# Mutating a minibinder against a DinB family protein

The target was a DinB family protein from Acidobacteriota, possibly a single domain of it, and the binder was a 78-residue miniprotein. All structures and effects on binding described here came from prediction, and none from a laboratory test.

Target sequence: MLKKSLDEYRKGATGALMDEYERAAFELKALIENIGEAEYPRIVEGESEHCCSIRIIMNHVVRAGYGYAKYTRDALSMNALPIEDKQIEQSEIGGEIDKMLAYTAEIFEGKWEMMDEEMESIYFKTRWEVTYNIDQLFEHAIVHILRHRRQIEKFLLKFQS

Starting binder sequence: SRDEIAEEIVEELQEVYDEFLESDGDDAEEIEENFFELFRIRRRMRRLYDSGSISESQFELLDELYREFKDRIYDYLN

Co-folded model of the target and the binder:
Amino acid sequence: MLKKSLDEYRKGATGALMDEYERAAFELKALIENIGEAEYPRIVEGESEHCCSIRIIMNHVVRAGYGYAKYTRDALSMNALPIEDKQIEQSEIGGEIDKMLAYTAEIFEGKWEMMDEEMESIYFKTRWEVTYNIDQLFEHAIVHILRHRRQIEKFLLKFQS
Amino acid sequence: SRDEIAEEIVEELQEVYDEFLESDGDDAEEIEENFFELFRIRRRMRRLYDSGSISESQFELLDELYREFKDRIYDYLN
Repeated sequence: MLKKSLDEYRKGATGALMDEYERAAFELKALIENIGEAEYPRIVEGESEHCCSIRIIMNHVVRAGYGYAKYTRDALSMNALPIEDKQIEQSEIGGEIDKMLAYTAEIFEGKWEMMDEEMESIYFKTRWEVTYNIDQLFEHAIVHILRHRRQIEKFLLKFQS
Repeated sequence: SRDEIAEEIVEELQEVYDEFLESDGDDAEEIEENFFELFRIRRRMRRLYDSGSISESQFELLDELYREFKDRIYDYLN
């Protein structure tokens, strides 16, 4: 779902970021739906053990997305669920991305129309020692998906040679 | 006017793309910053539409340009 009518997009600056996060995630989802079953778990020689297959990368993307949602929920004094460390297979990964996006969007339910300045004023420090406001974390989250999609596309090119 | 505002957004998008063209495509931090700038412009476009400062058709044309630049810069992410 790469294009929406304007009424389907969210209002507000934070809503615009959530829409872009979903766009990046849906593009990644579409890519994964089109790969072969043998490609998903295939190990790429010479890559680090934490990113050496599409399966490993995609599980990292989902776990990282829950991590970003947890930082945001903590900063807003909301409850956050434990992040499960399980291996998600190709047939399930699209649904797990959808669940992660819904969990993230739930943070802002009823708040998309609140003052953007309030949301921009909330800061927190990540485990990698960077201080973000919520909007900056979402900018990072979007680029994180795009980087991993690019990485996966490079793997697919290697598989074809 | 709406036209003047839309033209300003075109210039902002073009400036980000020009910065990308002048950059070394191997500088990951610079490429990421180009994306952050595009996302901030996209947020501003939404606010302008919400306030009636640009029309629906203007927003759609700006969004198409935004997406085109985003897609071109994407090939340089590492």

The site was largely helical. Its hydrophobic residues Leu17, Ile142, Val143 and Leu146 lay among the acidic Glu20, Asp135 and Glu139 and the basic Arg147, Arg149 and Arg150, with a further patch around Leu6 and Gly12. The binder met it mainly with helices 2 and 3 and its C-terminal tail. Each mutant was built on, and compared with, the best design so far, called the template.

## 1. Position 43

Mutating arginine 43 to methionine in the binder was expected to lower affinity sharply. In helix 2, Arg43 had rested against target Ala13 and Leu17 and formed salt bridges with Asp135 and Glu139. The mutant could not be placed reliably on the target. Methionine is long but neutral, so the missing positive charge was the likely cause.

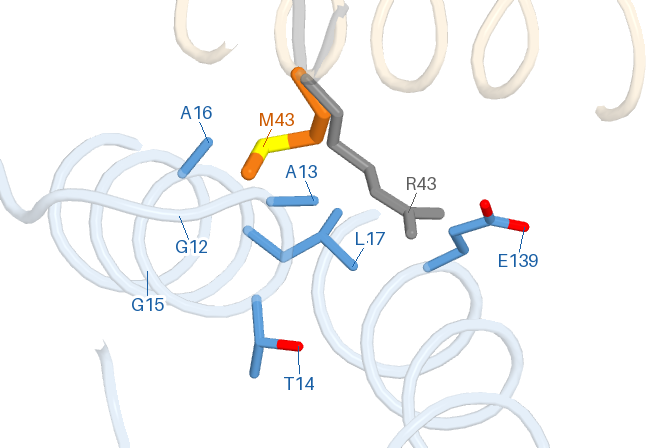
Arginine 43 to methionine, overlaid on the earlier pose near target Ala13, Leu17 and Glu139, with the old side chain gray, the new one orange and target residues blue. These views use one predicted model apiece and draw its polar contacts as dashes; the text goes by what most predictions agree on, which may be fewer bonds.

## 2. Position 75

Computed for aspartate 75 to leucine: tighter binding. This helix 3 residue hydrogen-bonded to target Arg150 through its backbone both before and after. Binder Asp50 gained contact with target Lys11, while binder Leu77 lost its backbone bond to Arg150. These shifts did not explain the improvement. The mutant became the template.

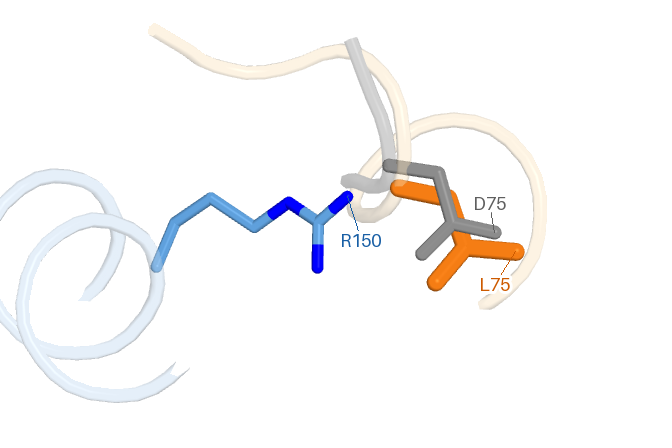
Aspartate 75 to leucine, beside target Arg150.

## 3. Position 74

When tyrosine 74 was changed to tryptophan, predicted affinity fell steeply. Tyr74, in helix 3, had lain against target Leu146, Arg149, Arg150 and Glu153, hydrogen-bonding to Arg149, Glu153 and the Arg150 backbone. The model found no dependable complex for the mutant. The broad, rigid indole may have fitted poorly among these residues.

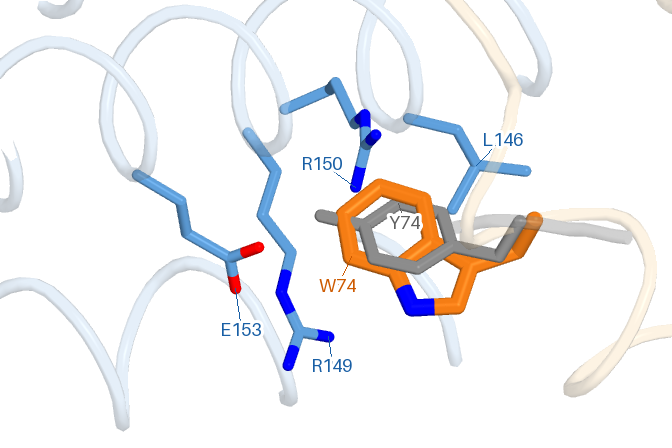
Tyrosine 74 to tryptophan, with target Leu146, Arg149, Arg150 and Glu153.

## 4. Position 42

Mutating arginine 42 to lysine was expected to raise affinity. Arg42, in helix 2, had paired with target Glu20 but also sat near the positive Arg23. Lysine kept the salt bridge and, in this model, shed both the packing on Glu20 and the approach to Arg23. Binder Arg40 lost its salt bridge to target Glu139. Reduced repulsion was a tentative explanation, since Lys42 lay near Arg23 again in a later model. The mutation was carried forward.

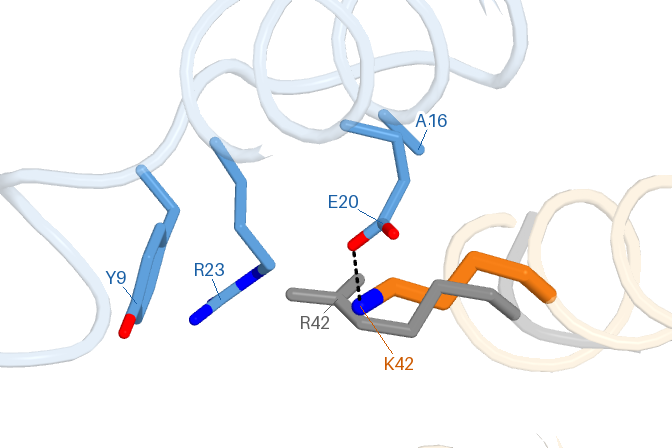
Arginine 42 to lysine, with target Tyr9, Ala16, Glu20 and Arg23.

## 5. Positions 46 and 77

Computed for arginine 46 to glutamate together with leucine 77 to isoleucine: much weaker binding. Arg46 had hydrogen-bonded to the backbone of target Arg10 and touched Gly12 and Ala16, while Leu77, in the tail, had covered target Leu146 and Arg147. No trustworthy arrangement emerged. Glutamate cannot donate arginine's hydrogen bonds, and isoleucine branches closer to the backbone than leucine, so either mutation could have been responsible.

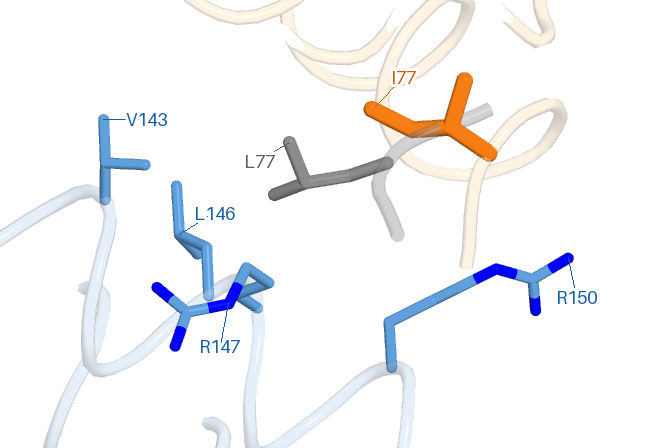
Leucine 77 to isoleucine, overlaid on the earlier pose near target Val143, Leu146, Arg147 and Arg150.

## 6. Position 35

With phenylalanine 35 changed to arginine, predicted affinity dropped heavily. The helix 2 ring had covered target Val143 and Leu146, and the mutant's placement was uncertain. A charged group was probably a poor partner for this hydrophobic patch.

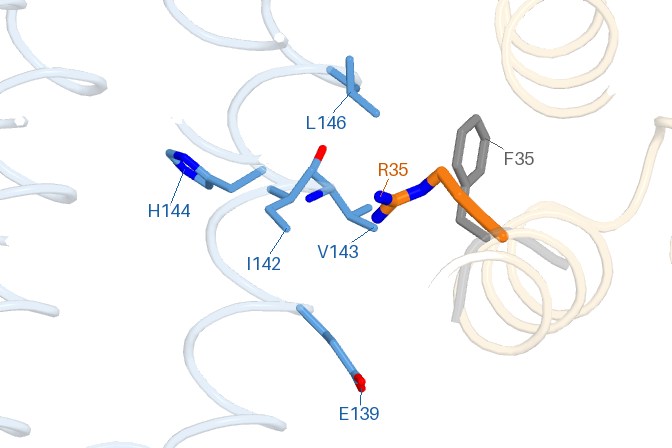
Phenylalanine 35 to arginine, overlaid on the earlier pose near target Ile142, Val143 and Leu146.

## 7. Positions 43 and 60

Mutating arginine 43 to lysine and glutamate 60 to arginine was expected to raise affinity. Lys43 kept the contacts with target Ala13 and Leu17 and the salt bridges to Asp135 and Glu139, though not the one Arg43 had made to Glu120 in the template. In helix 3, Glu60 had only grazed target Leu6, whereas Arg60 lay against it and hydrogen-bonded to the backbone of Leu2 and Lys4. Binder Phe59 and Asp63 also reached target Leu2, although Asp63 neared the like-charged Glu20.

A better hold on the target's N-terminus was plausible, but neither mutation was tested alone. Both entered the template.

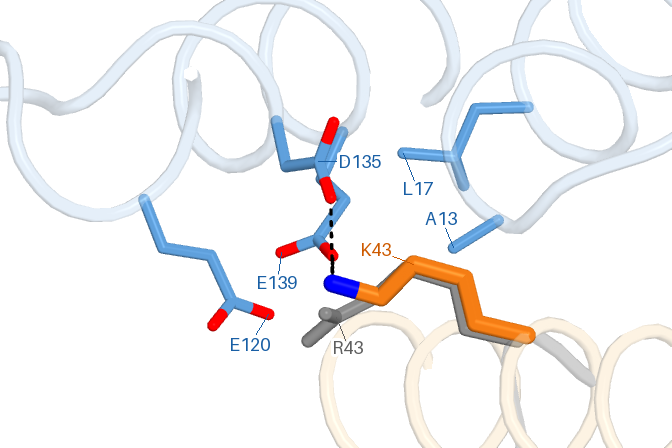
Arginine 43 to lysine, with target Ala13, Leu17, Glu120, Asp135 and Glu139.

## 8. Position 77

Computed for leucine 77 to glutamate: far weaker binding. Leucine had contacted target Leu146 and Arg150. Glutamate formed a salt bridge with Arg150 but left Leu146. Further away, binder Phe35 lost target Val143, Phe59 lost Leu2, and Arg46 lost a bond to the Leu6 backbone. The new ion pair apparently could not replace leucine's hydrophobic fit.

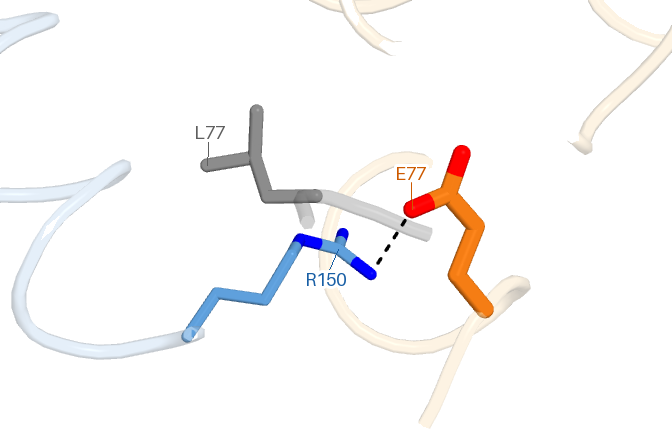
Leucine 77 to glutamate beside target Arg150, with the old binder overlaid on the new pose.

## 9. Position 74

When tyrosine 74 was changed to arginine, predicted affinity held about level. Arginine stayed against target Leu146 and Arg149 and replaced tyrosine's hydrogen bonds with a salt bridge to Glu153, at the price of like charge near Arg149. Gains and losses may have cancelled, with the flexible chain fitting where tryptophan seemingly had not. The template kept tyrosine.

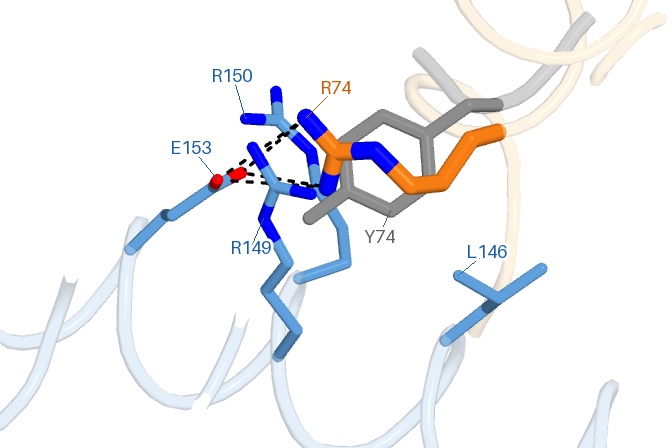
Tyrosine 74 to arginine, with target Leu146, Arg149, Arg150 and Glu153.

## 10. Position 67

Mutating arginine 67 to valine was expected to leave affinity essentially intact. Arg67, in helix 3, had pressed against target Arg23 despite their shared charge. Valine hardly reached it, and binder Asp63 paired with Arg23. Relief of repulsion may have been offset by lost packing, and the mutation was not adopted.

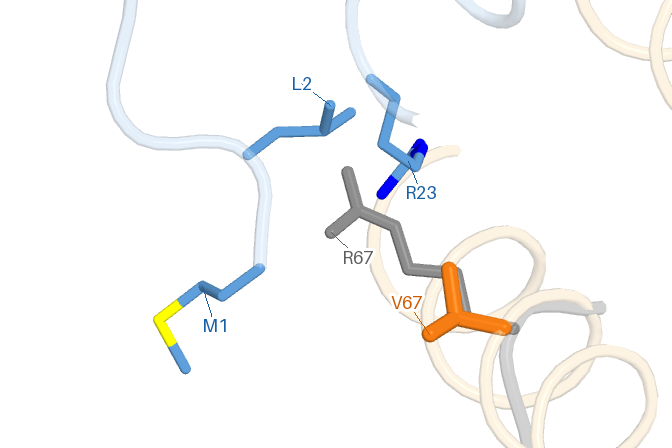
Arginine 67 to valine, with target Met1, Leu2 and Arg23.

## 11. Position 47

Computed for arginine 47 to lysine: practically unaltered binding. Both side chains touched target Ala13 from helix 2. Lysine added a salt bridge to Asp116, while binder Asp50 approached the like-charged target Glu113. The extra pairing brought no evident net benefit, and arginine stayed.

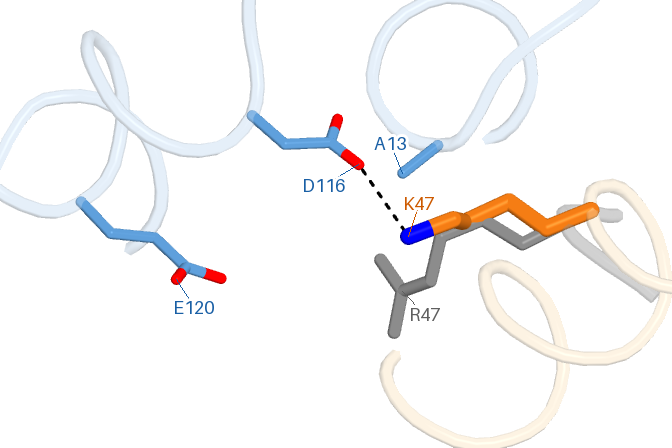
Arginine 47 to lysine, with target Ala13, Asp116 and Glu120.

## 12. Positions 39 and 74

With phenylalanine 39 changed to leucine and tyrosine 74 to arginine, predicted affinity was about the same. In helix 2, Leu39 preserved the ring's contacts with target Leu17, Glu139 and Ile142 but missed Val143. Arg74 again paired with target Glu153 near Arg149, and binder Leu75 settled against Arg150. Both substitutes seemed to preserve enough packing, but neither was retained.

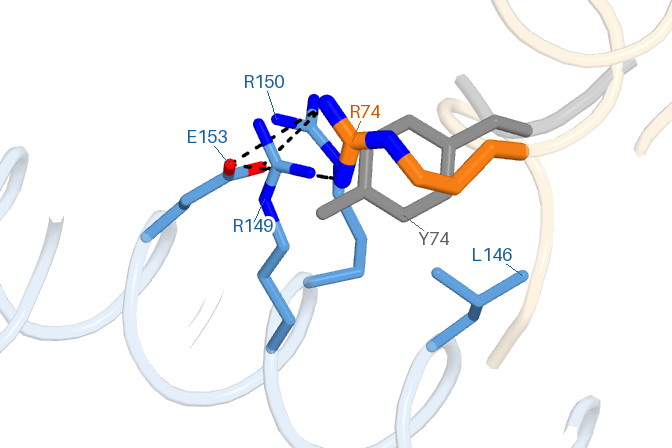
Tyrosine 74 to arginine in the double mutant, with target Leu146, Arg149, Arg150 and Glu153.

## 13. Position 39

Mutating phenylalanine 39 to leucine alone was expected to leave affinity roughly unchanged. Leucine again held target Leu17, Glu139 and Ile142, and now touched Glu20. Both it and binder Phe35 lost contact with target Val143. The position appeared not to require an aromatic ring, though the template kept it.

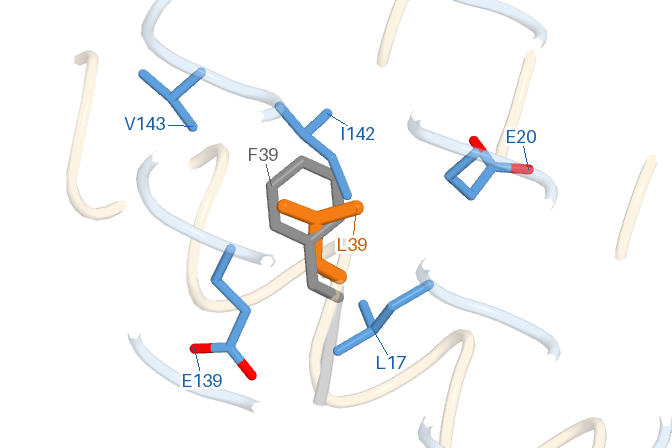
Phenylalanine 39 to leucine, with target Leu17, Glu20, Glu139, Ile142 and Val143.

## 14. Position 75

Computed for leucine 75 to isoleucine: much the same binding. The backbone hydrogen bond to target Arg150 persisted, consistent with a contact that depended little on side-chain shape. Leucine remained.

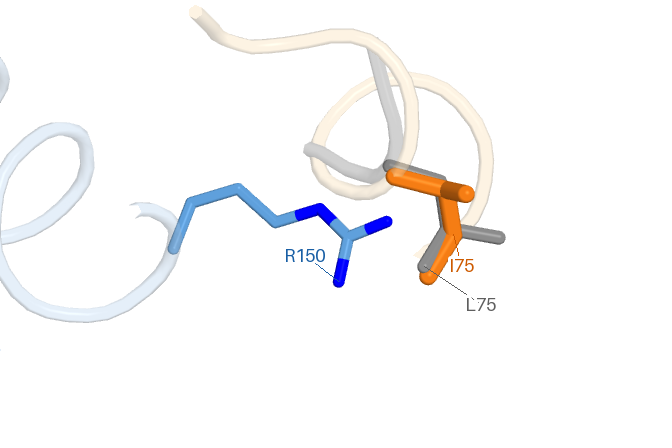
Leucine 75 to isoleucine, beside target Arg150.

## 15. Position 32

When glutamate 32 was changed to lysine, predicted affinity held. This helix 2 residue still touched target Val143 but lost its salt bridge to Arg147. Tolerance of the charge reversal suggested that the bridge contributed little. The template was unchanged.

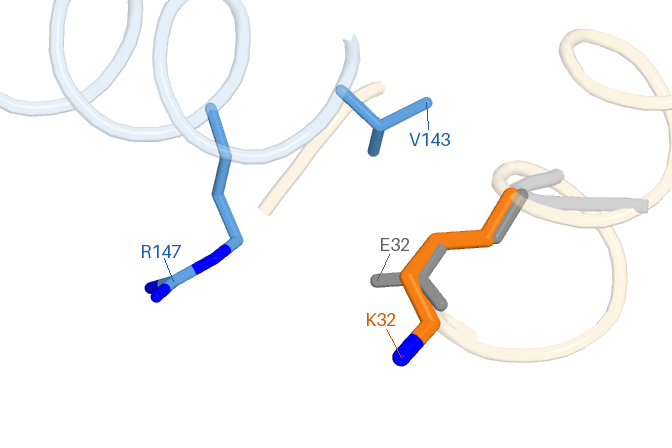
Glutamate 32 to lysine, with target Val143 and Arg147.

## 16. Positions 50 and 66

Mutating aspartate 50 to tyrosine and tyrosine 66 to lysine was expected to lower affinity greatly. Asp50, in helix 2, had touched target Lys11 and hydrogen-bonded to the Gly12 backbone. Tyr66, in helix 3, had both packed against and hydrogen-bonded to target Glu20. The mutant gave no reliable binding mode. Crowding of the target loop or removal of the ring from Glu20 could have contributed, but the two could not be separated.

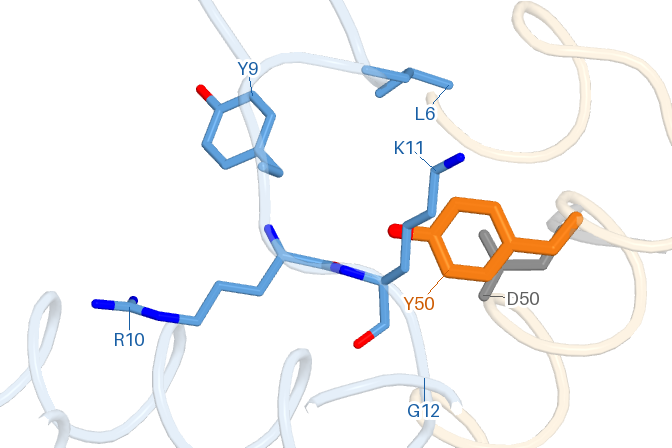
Aspartate 50 to tyrosine, overlaid on the earlier pose near target Arg10, Lys11 and Gly12.

## 17. Position 46

Computed for arginine 46 to isoleucine: weaker binding. Arginine had hydrogen-bonded to the backbone of target Leu6 and Arg10, whereas isoleucine only rested on Gly12 and Ala16. Binder Arg60 also lost its bonds to target Leu2 and Lys4, and new contacts with target Tyr9 and Lys3 did not compensate. A long hydrogen-bond donor at 46 probably helped to hold this stretch of the target. Arginine was kept.

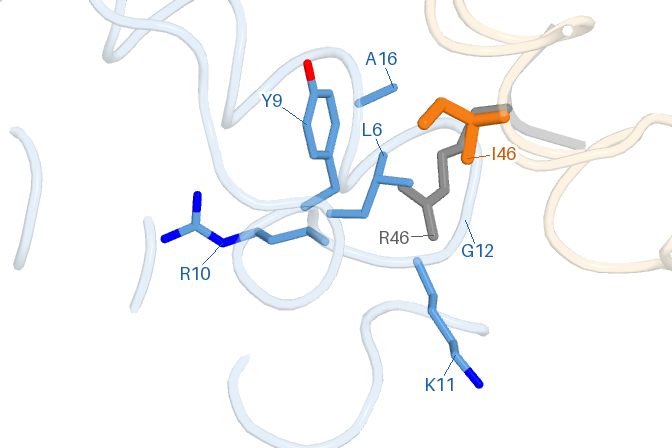
Arginine 46 to isoleucine, with target Leu6, Arg10, Gly12 and Ala16.

## The final design

The best design was mutant 7, which carried Lys42, Lys43, Arg60 and Leu75. It was predicted to bind far better than the starting design, with a confidently modelled interface.

Final binder sequence: SRDEIAEEIVEELQEVYDEFLESDGDDAEEIEENFFELFRIKKRMRRLYDSGSISESQFRLLDELYREFKDRIYLYLN

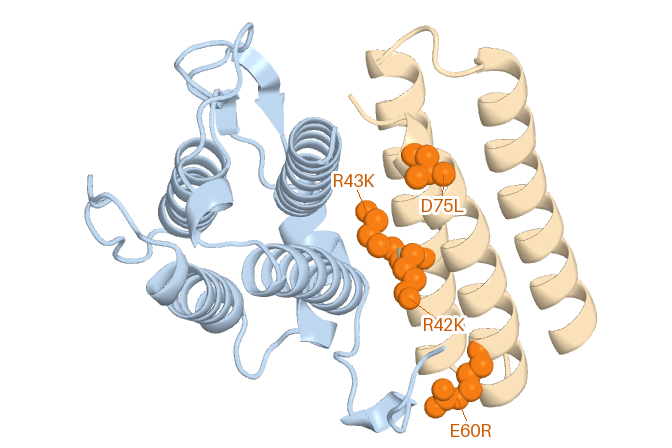
The final complex, with the target pale blue, the binder pale orange and side chains that differ from the start as orange spheres.

## What this target wanted from a binder

The predictions favored hydrophobic cover for target Ile142, Val143 and Leu146, supplied by binder Phe35, phenylalanine or leucine at 39, and Leu77. They favored a positive side chain at 43, facing target Asp135 and Glu139, and lysine at 42, facing Glu20. Binder Arg46 suited the backbone near the target's N-terminus, as Arg60 appeared to, although it was only introduced alongside Lys43. Position 74 accepted tyrosine or arginine, and position 75 did better with leucine or isoleucine than with aspartate. Positions 32, 47 and 67 tolerated the substitutions tried.

The predictions argued against arginine at 35, glutamate at 77, methionine at 43, isoleucine at 46 and tryptophan at 74. Glu46 with Ile77, and Tyr50 with Lys66, were disfavored as pairs. An added salt bridge did not by itself improve predicted binding, least of all where it replaced hydrophobic packing.